Designing a minibinder against a Bacteroidaceae zinc ribbon domain-containing protein

Target sequence: MDIDNEKKYCQSCGMPLDIEGISEYGTNSDGTLNQEFCSCCLNSGKYLFDFSMEYLIYLWGLFPDSYNQIAGTNYKSEELRNVLSDRLPNLKRWKQKIRH

Starting binder: DRLEEVLEDIQELIKKLESADPEKAEEKYEELLEELEEILEEKAGGEEDDGDLQQLYQAARFILRPIFIAARRRKAEENN

The two are predicted to dock like this:
Amino acid sequence: MDIDNEKKYCQSCGMPLDIEGISEYGTNSDGTLNQEFCSCCLNSGKYLFDFSMEYLIYLWGLFPDSYNQIAGTNYKSEELRNVLSDRLPNLKRWKQKIRH
Amino acid sequence: DRLEEVLEDIQELIKKLESADPEKAEEKYEELLEELEEILEEKAGGEEDDGDLQQLYQAARFILRPIFIAARRRKAEENN
Repeated sequence: MDIDNEKKYCQSCGMPLDIEGISEYGTNSDGTLNQEFCSCCLNSGKYLFDFSMEYLIYLWGLFPDSYNQIAGTNYKSEELRNVLSDRLPNLKRWKQKIRH
Repeated sequence: DRLEEVLEDIQELIKKLESADPEKAEEKYEELLEELEEILEEKAGGEEDDGDLQQLYQAARFILRPIFIAARRRKAEENN
């Protein structure tokens, strides 16, 4: 029960961590691992990309097959955009910036 | 238009990486990053400040890296 609810997603891009998706963690400013972000998004405490949340969702919607290969999913473009539109606003990177 | 051509080129780079032999995925990834830079230099026309091209460059790098990491992970799993 709790195990099924403890799926971890990168708090920036929304890709699964540890199980099916990106298996490299990002790093904090002091060089220690940050287990809440993937290395594609966070390095030394800084985000590697300046995309808006909406642009990131758009990008994955352009490449649903690539997302599916990485994450082990089978979404079509529209389904993927809907899934990410639900997921990304709740992530740490986007949650506070949306309210400003 | 210029941005559409760049996007098509990026799509080809992604496909090349996705179809690459997992054993050679790191070498292919590095080649494709160099190719990406050449594409952007050609389309930018030198020193033009074009925020849309810079955003596409960042987008391509963002997409290619997790594909490479996933390929590397799959290779490690197959070797076990």

All structures here are computed rather than measured, as is every judgement of whether a swap strengthens, weakens or preserves binding.

1. The first mutant is Q58L/I63L, both in binder helix 3, where Q58 rests on target F51 and I63 on target W60 and F63. It is predicted to be deleterious, so the starting design remains the running best. The leucine at 58 shifts to target F49, while the one at 63 keeps the same aromatic partners. These small changes do not clearly explain the decline.

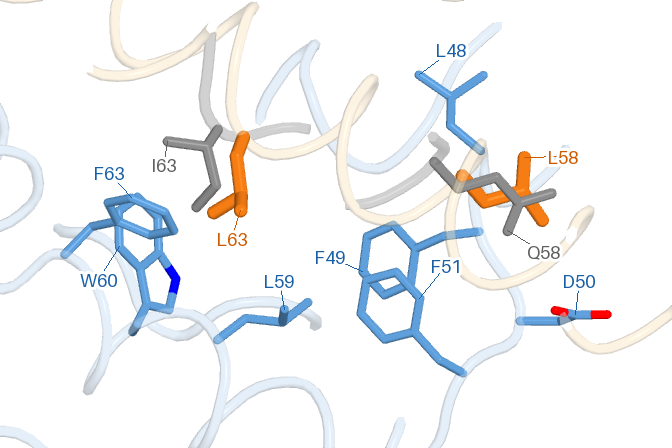
Q58L/I63L near target F49, F51, W60 and F63, with old side chains in gray, new ones in orange and target residues in blue. These views use one predicted model apiece and draw its polar contacts as dashes; the description keeps to bonds found in a majority of the models.

2. In E18N/F62V/R65H, E18 of helix 1 hydrogen-bonds to target S66, F62 nestles among target C13, F49, F51, L56 and W60, and R65 touches target C40 and forms a salt bridge with target E24. The modelled interface deteriorates. The asparagine bonds to target Q69 instead, the histidine loses the salt bridge, and the valine reaches only target F49. Underfilling that hydrophobic pocket is a likely cost, though the swaps cannot be separated.

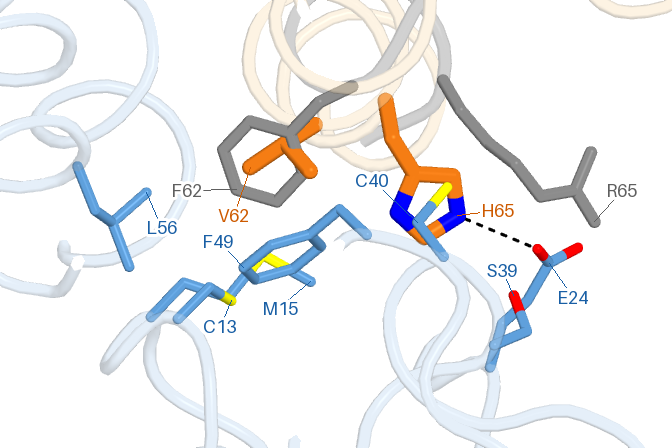
F62V and R65H with target C13, E24, C40, F49 and L56.

3. Q11M/A59L/R74K alters Q11, which lies on target F63, A59, which lies on target L59, and R74, which grazes target Q69. The combination is predicted to be deleterious. The methionine moves to target L62, the lysine settles on target Q69, and the leucine adds target F51, Y55 and L56. However, binder Q58 leaves target F51 and binder F62 leaves target W60, so the extra bulk may be displacing its neighbours.

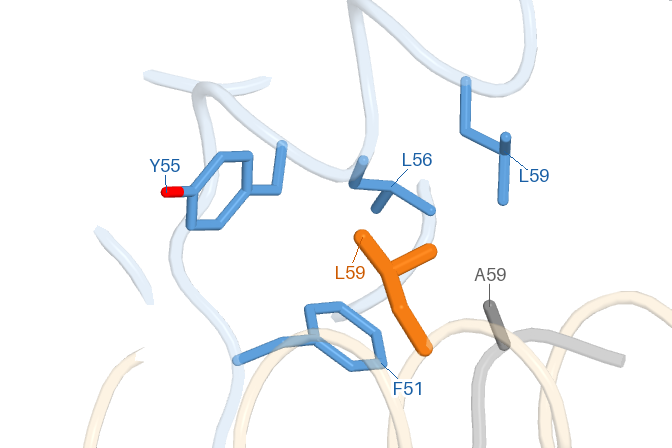
A59L with target F51, Y55, L56 and L59.

4. Q58V changes only the glutamine resting on target F51. The modelled interface deteriorates, even though the valine touches both target F49 and F51. The contacts offer no explanation, but valine's β-branched side chain is generally less suited to a helix.

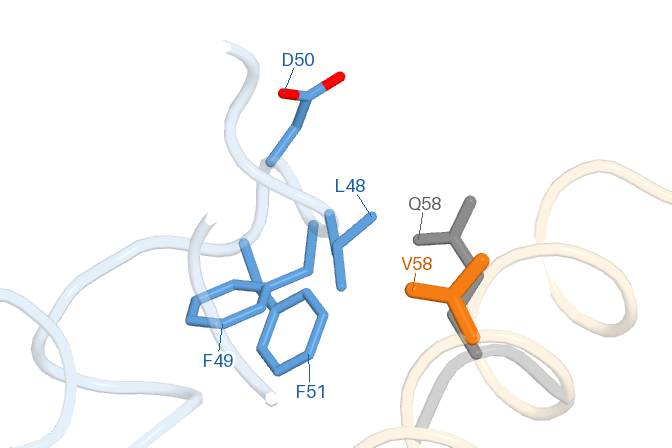
Q58V beside target L48, F49, D50 and F51.

5. R72H replaces a helix 3 arginine that forms a salt bridge with target E24. This swap is predicted to be deleterious. The histidine finds no stable partner, and binder F62 also slips off target F51. Shorter and mostly uncharged, histidine probably cannot supply the long-reaching positive charge that suits this acidic loop residue.

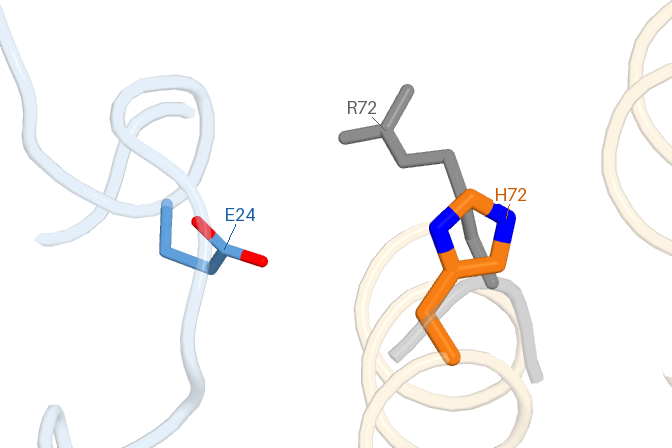
R72H and target E24.

6. Q11M/E18T/A70L involves Q11 on target F63, E18 bonded to target S66, and A70 against target I70. Again the modelled interface deteriorates. The methionine stays on target F63 and the leucine spans target Q69 and I70, but the threonine makes no lasting contact. Losing the hydrogen bond may outweigh the added packing, although no swap is isolated.

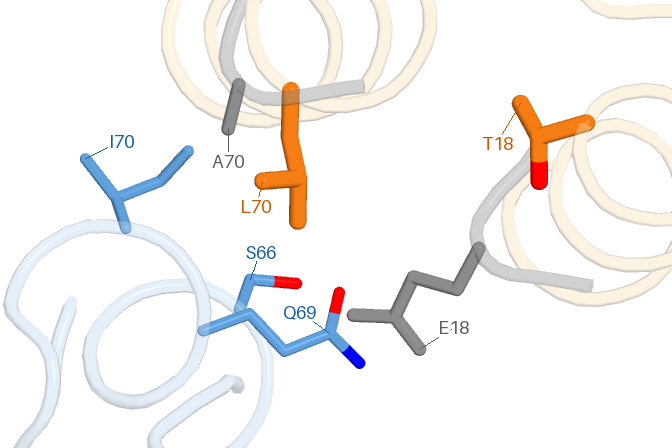
A70L and E18T with target S66, Q69 and I70.

7. F62Y/R72K pairs a swap of the phenylalanine in the hydrophobic pocket with one of the arginine facing target E24. It is predicted to be neutral and is not carried forward. The tyrosine keeps the pocket contacts, adds target C40, C41 and L59, and hydrogen-bonds to target W60, while the lysine loses the salt bridge. A gain may be cancelling a loss; either way, the pocket appears to accept tyrosine.

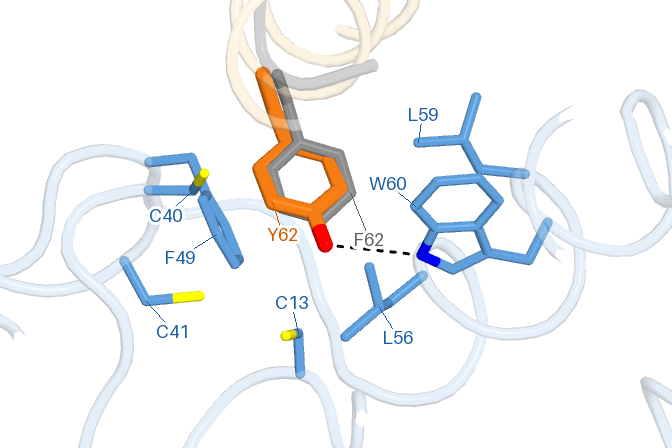
F62Y among target C13, C40, C41, F49, L56, L59 and W60.

8. E18S/Q58F replaces the glutamate bonded to target S66 and the glutamine on target F51. The prediction is deleterious. The serine merely brushes target Q69, and the new ring only skims target L48, F49 and F51. Helix 1 gains packing on target F63, but binder F62 loses target F49 and F51, and binder Q55 loses target Y55. A ring at 58 may crowd helix 3 away from this patch.

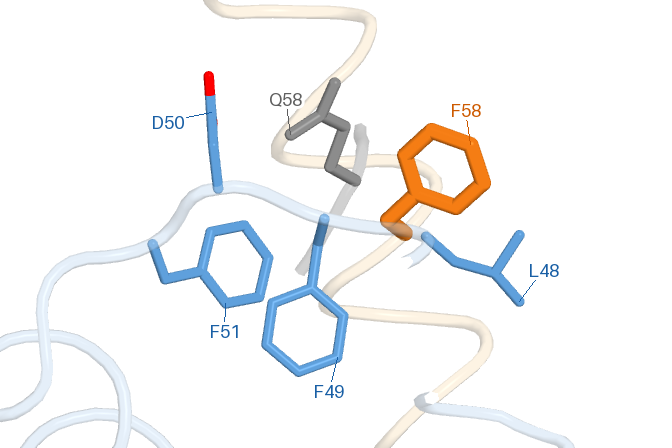
Q58F beside target L48, F49, D50 and F51.

9. In I14V/L56V, I14 of helix 1 sits against target F63, and L56 of helix 3 only just reaches target Y55. The modelled interface improves, making this mutant the running best. The valine at 14 keeps target F63, while the one at 56 has no persistent contact. Binder L3 gains target Y58 and binder P66 gains target W60, although binder R65 loses its salt bridge. Smaller side chains may let the helices settle differently, but neither swap can be credited alone.

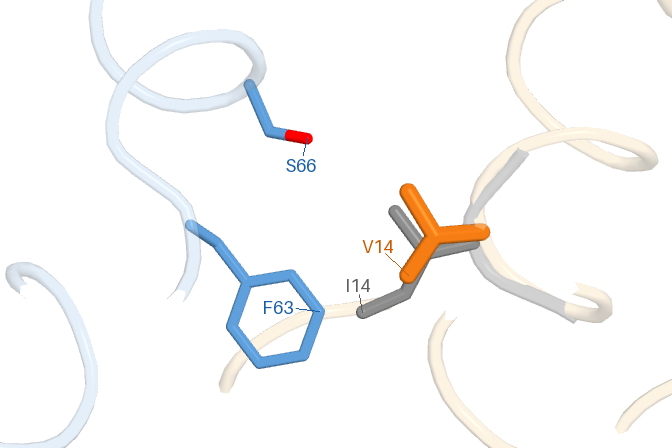
I14V with target F63 and S66.

10. I63T/I69V changes two helix 3 isoleucines: I63 covers target L59, W60 and F63, and I69 leans on target E24. The mutant is predicted to be strongly deleterious. No reliable binding arrangement emerges, so new contacts cannot be read. A polar threonine facing a hydrophobic patch is a more plausible cause than the conservative swap at 69.

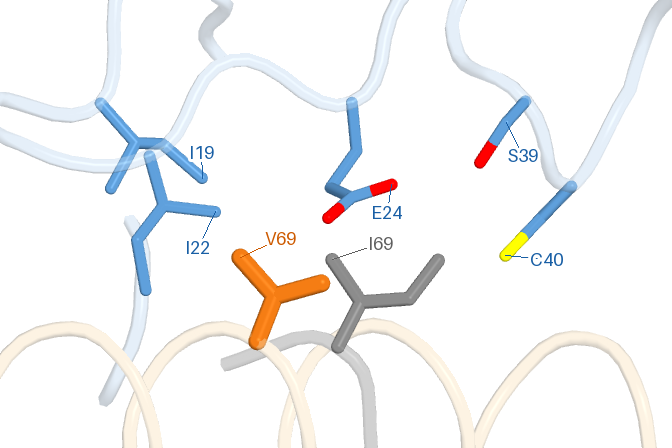
I69V near target I19, I22, E24, S39 and C40.

11. R65K/R72Y replaces R65, now packed on target C40, and R72, still paired with target E24. The modelled interface deteriorates sharply. The lysine retains target C40, but the tyrosine has no stable partner. Binder I69 also leaves target E24, and binder L7 replaces L3 on target Y58. The lost salt bridge probably contributes, though it may not account for so large a decline.

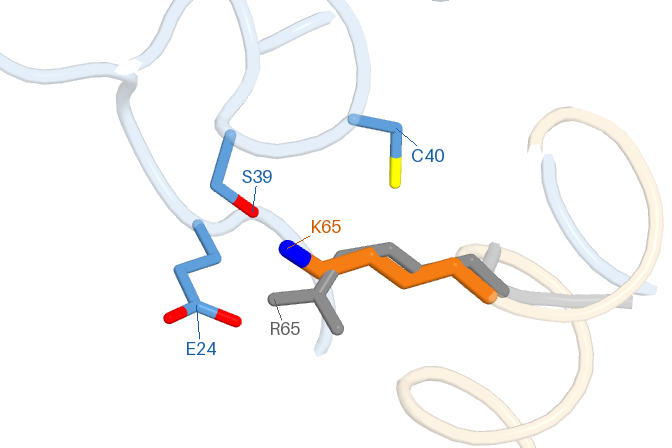
R65K near target E24, S39 and C40.

12. Q58E puts a charge on the residue that touches target F49 and F51 in the running best. The swap is predicted to be neutral and is not kept. The glutamate stays on target F51 but loses F49. Its glutamine-like shape may be why it is tolerated where valine is not.

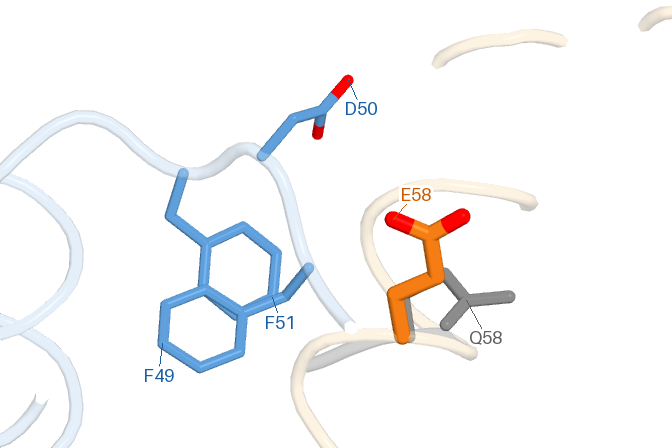
Q58E beside target F49, D50 and F51.

13. R61E reverses the charge of a helix 3 residue lying against target F49. The modelled interface is essentially unchanged, and the running best stands. The glutamate packs on the same ring, suggesting that this contact relies on the side chain's carbon stem more than on its charge.

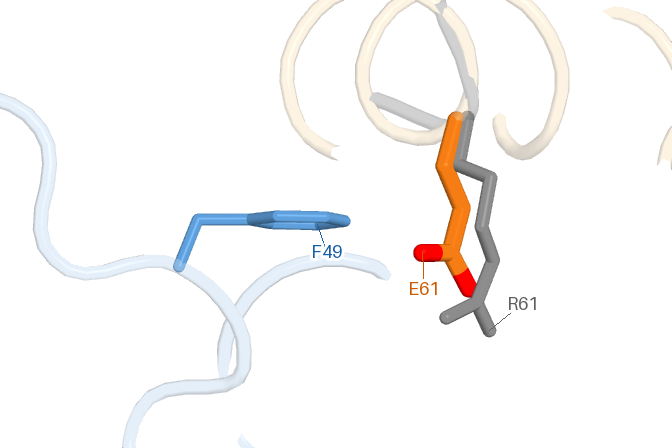
R61E and target F49.

14. P66Q replaces a proline within helix 3 that touches target I22, C40, W60 and I70. It is predicted to be beneficial and joins the running best. The glutamine keeps only target C40 and W60, but its neighbours gain: binder Q58 and R65 hydrogen-bond to the backbone of target D50 and S39, respectively, and binder I69 reaches target C40. Proline lacks the backbone NH that a helix needs, so removing it probably lets helix 3 lie more favorably along the target.

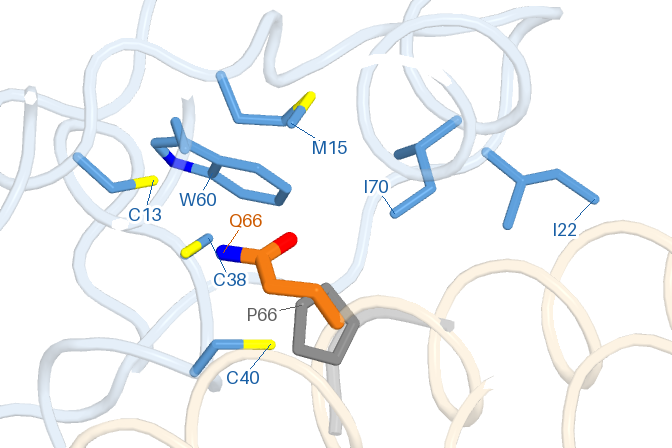
P66Q among target C13, M15, I22, C38, C40, W60 and I70.

15. I63D/Q66K introduces charges at I63, which covers target L59, W60 and F63, and Q66, which touches target C40 and W60. The prediction is strongly deleterious. The aspartate keeps only target F63 and the lysine only target W60. Despite new hydrogen bonds from binder R65 and R73, helix 1 loses contacts with target Y58 and F63. Burying charge against hydrophobic residues is the likely penalty, consistent with the result for I63T/I69V.

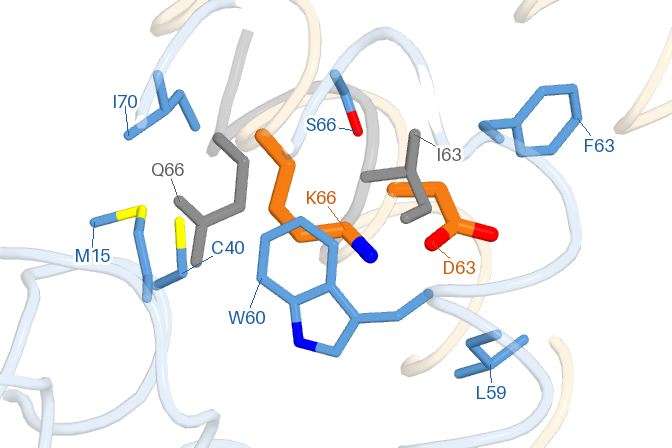
Q66K and I63D with target M15, C40, L59, W60, F63, S66 and I70.

16. Q58E/I69V/E77I combines three helix 3 swaps. Q58 touches target F49, F51 and the D50 backbone, I69 rests on target E24 and C40, and E77 grazes target G21 and I22. The modelled interface improves, and this mutant becomes the running best. The glutamate and valine preserve the old contacts, although the glutamate sits near the like charge of target D50. The isoleucine packs on target E20 and I22, and binder R65 gains target L48. Replacing an acid with a hydrophobic residue beside this acidic loop is a plausible source of the gain, but E77I is never tested alone.

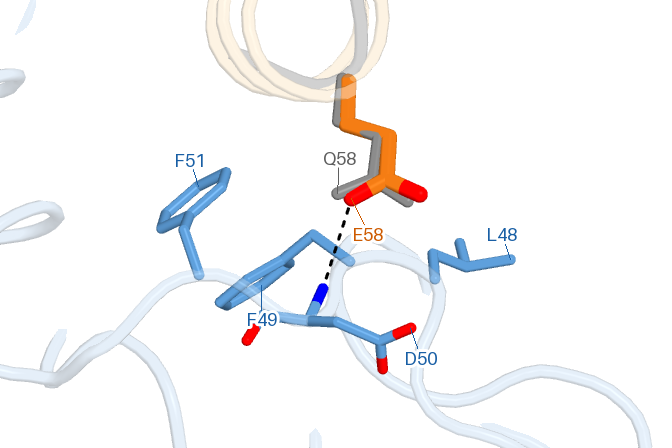
Q58E in the Q58E/I69V/E77I mutant, beside target L48, F49, D50 and F51.

The best design overall carries I14V/L56V/Q58E/P66Q/I69V/E77I. It is predicted to bind far better than the start, with a confidently modelled interface.

Final binder: DRLEEVLEDIQELVKKLESADPEKAEEKYEELLEELEEILEEKAGGEEDDGDLQQVYEAARFILRQIFVAARRRKAIENN

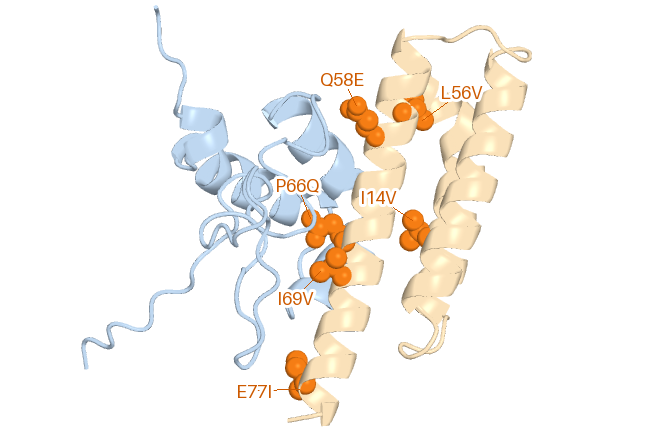
The final complex, with the target in pale blue, the binder in pale orange and side chains that differ from the start as orange spheres.

The predictions favor a hydrophobic centre on helix 3: an aromatic residue at binder position 62 in the pocket lined by target C13, F49, F51, L56 and W60, and isoleucine at 63 against target L59, W60 and F63. Around it they favor glutamine or glutamate at 58, glutamine over proline at 66 and, less certainly, alanine at 59. Either charge is tolerated at 61.

Toward the target's acidic loop, the favored design keeps binder R65 at the backbone of target S39, R72 paired with target E24, and R73 and I77 on target I22. On helix 1, binder L3 meets target Y58 and L62, binder L7, Q11 and V14 cover target F63, and binder E18 bonds to target S66.

The predictions argue against valine at binder position 58 and histidine at 72. Judging from combined swaps, they also discourage polar or charged residues at 63, a small residue at 62, leucine or phenylalanine at 58, and shorter side chains at 18.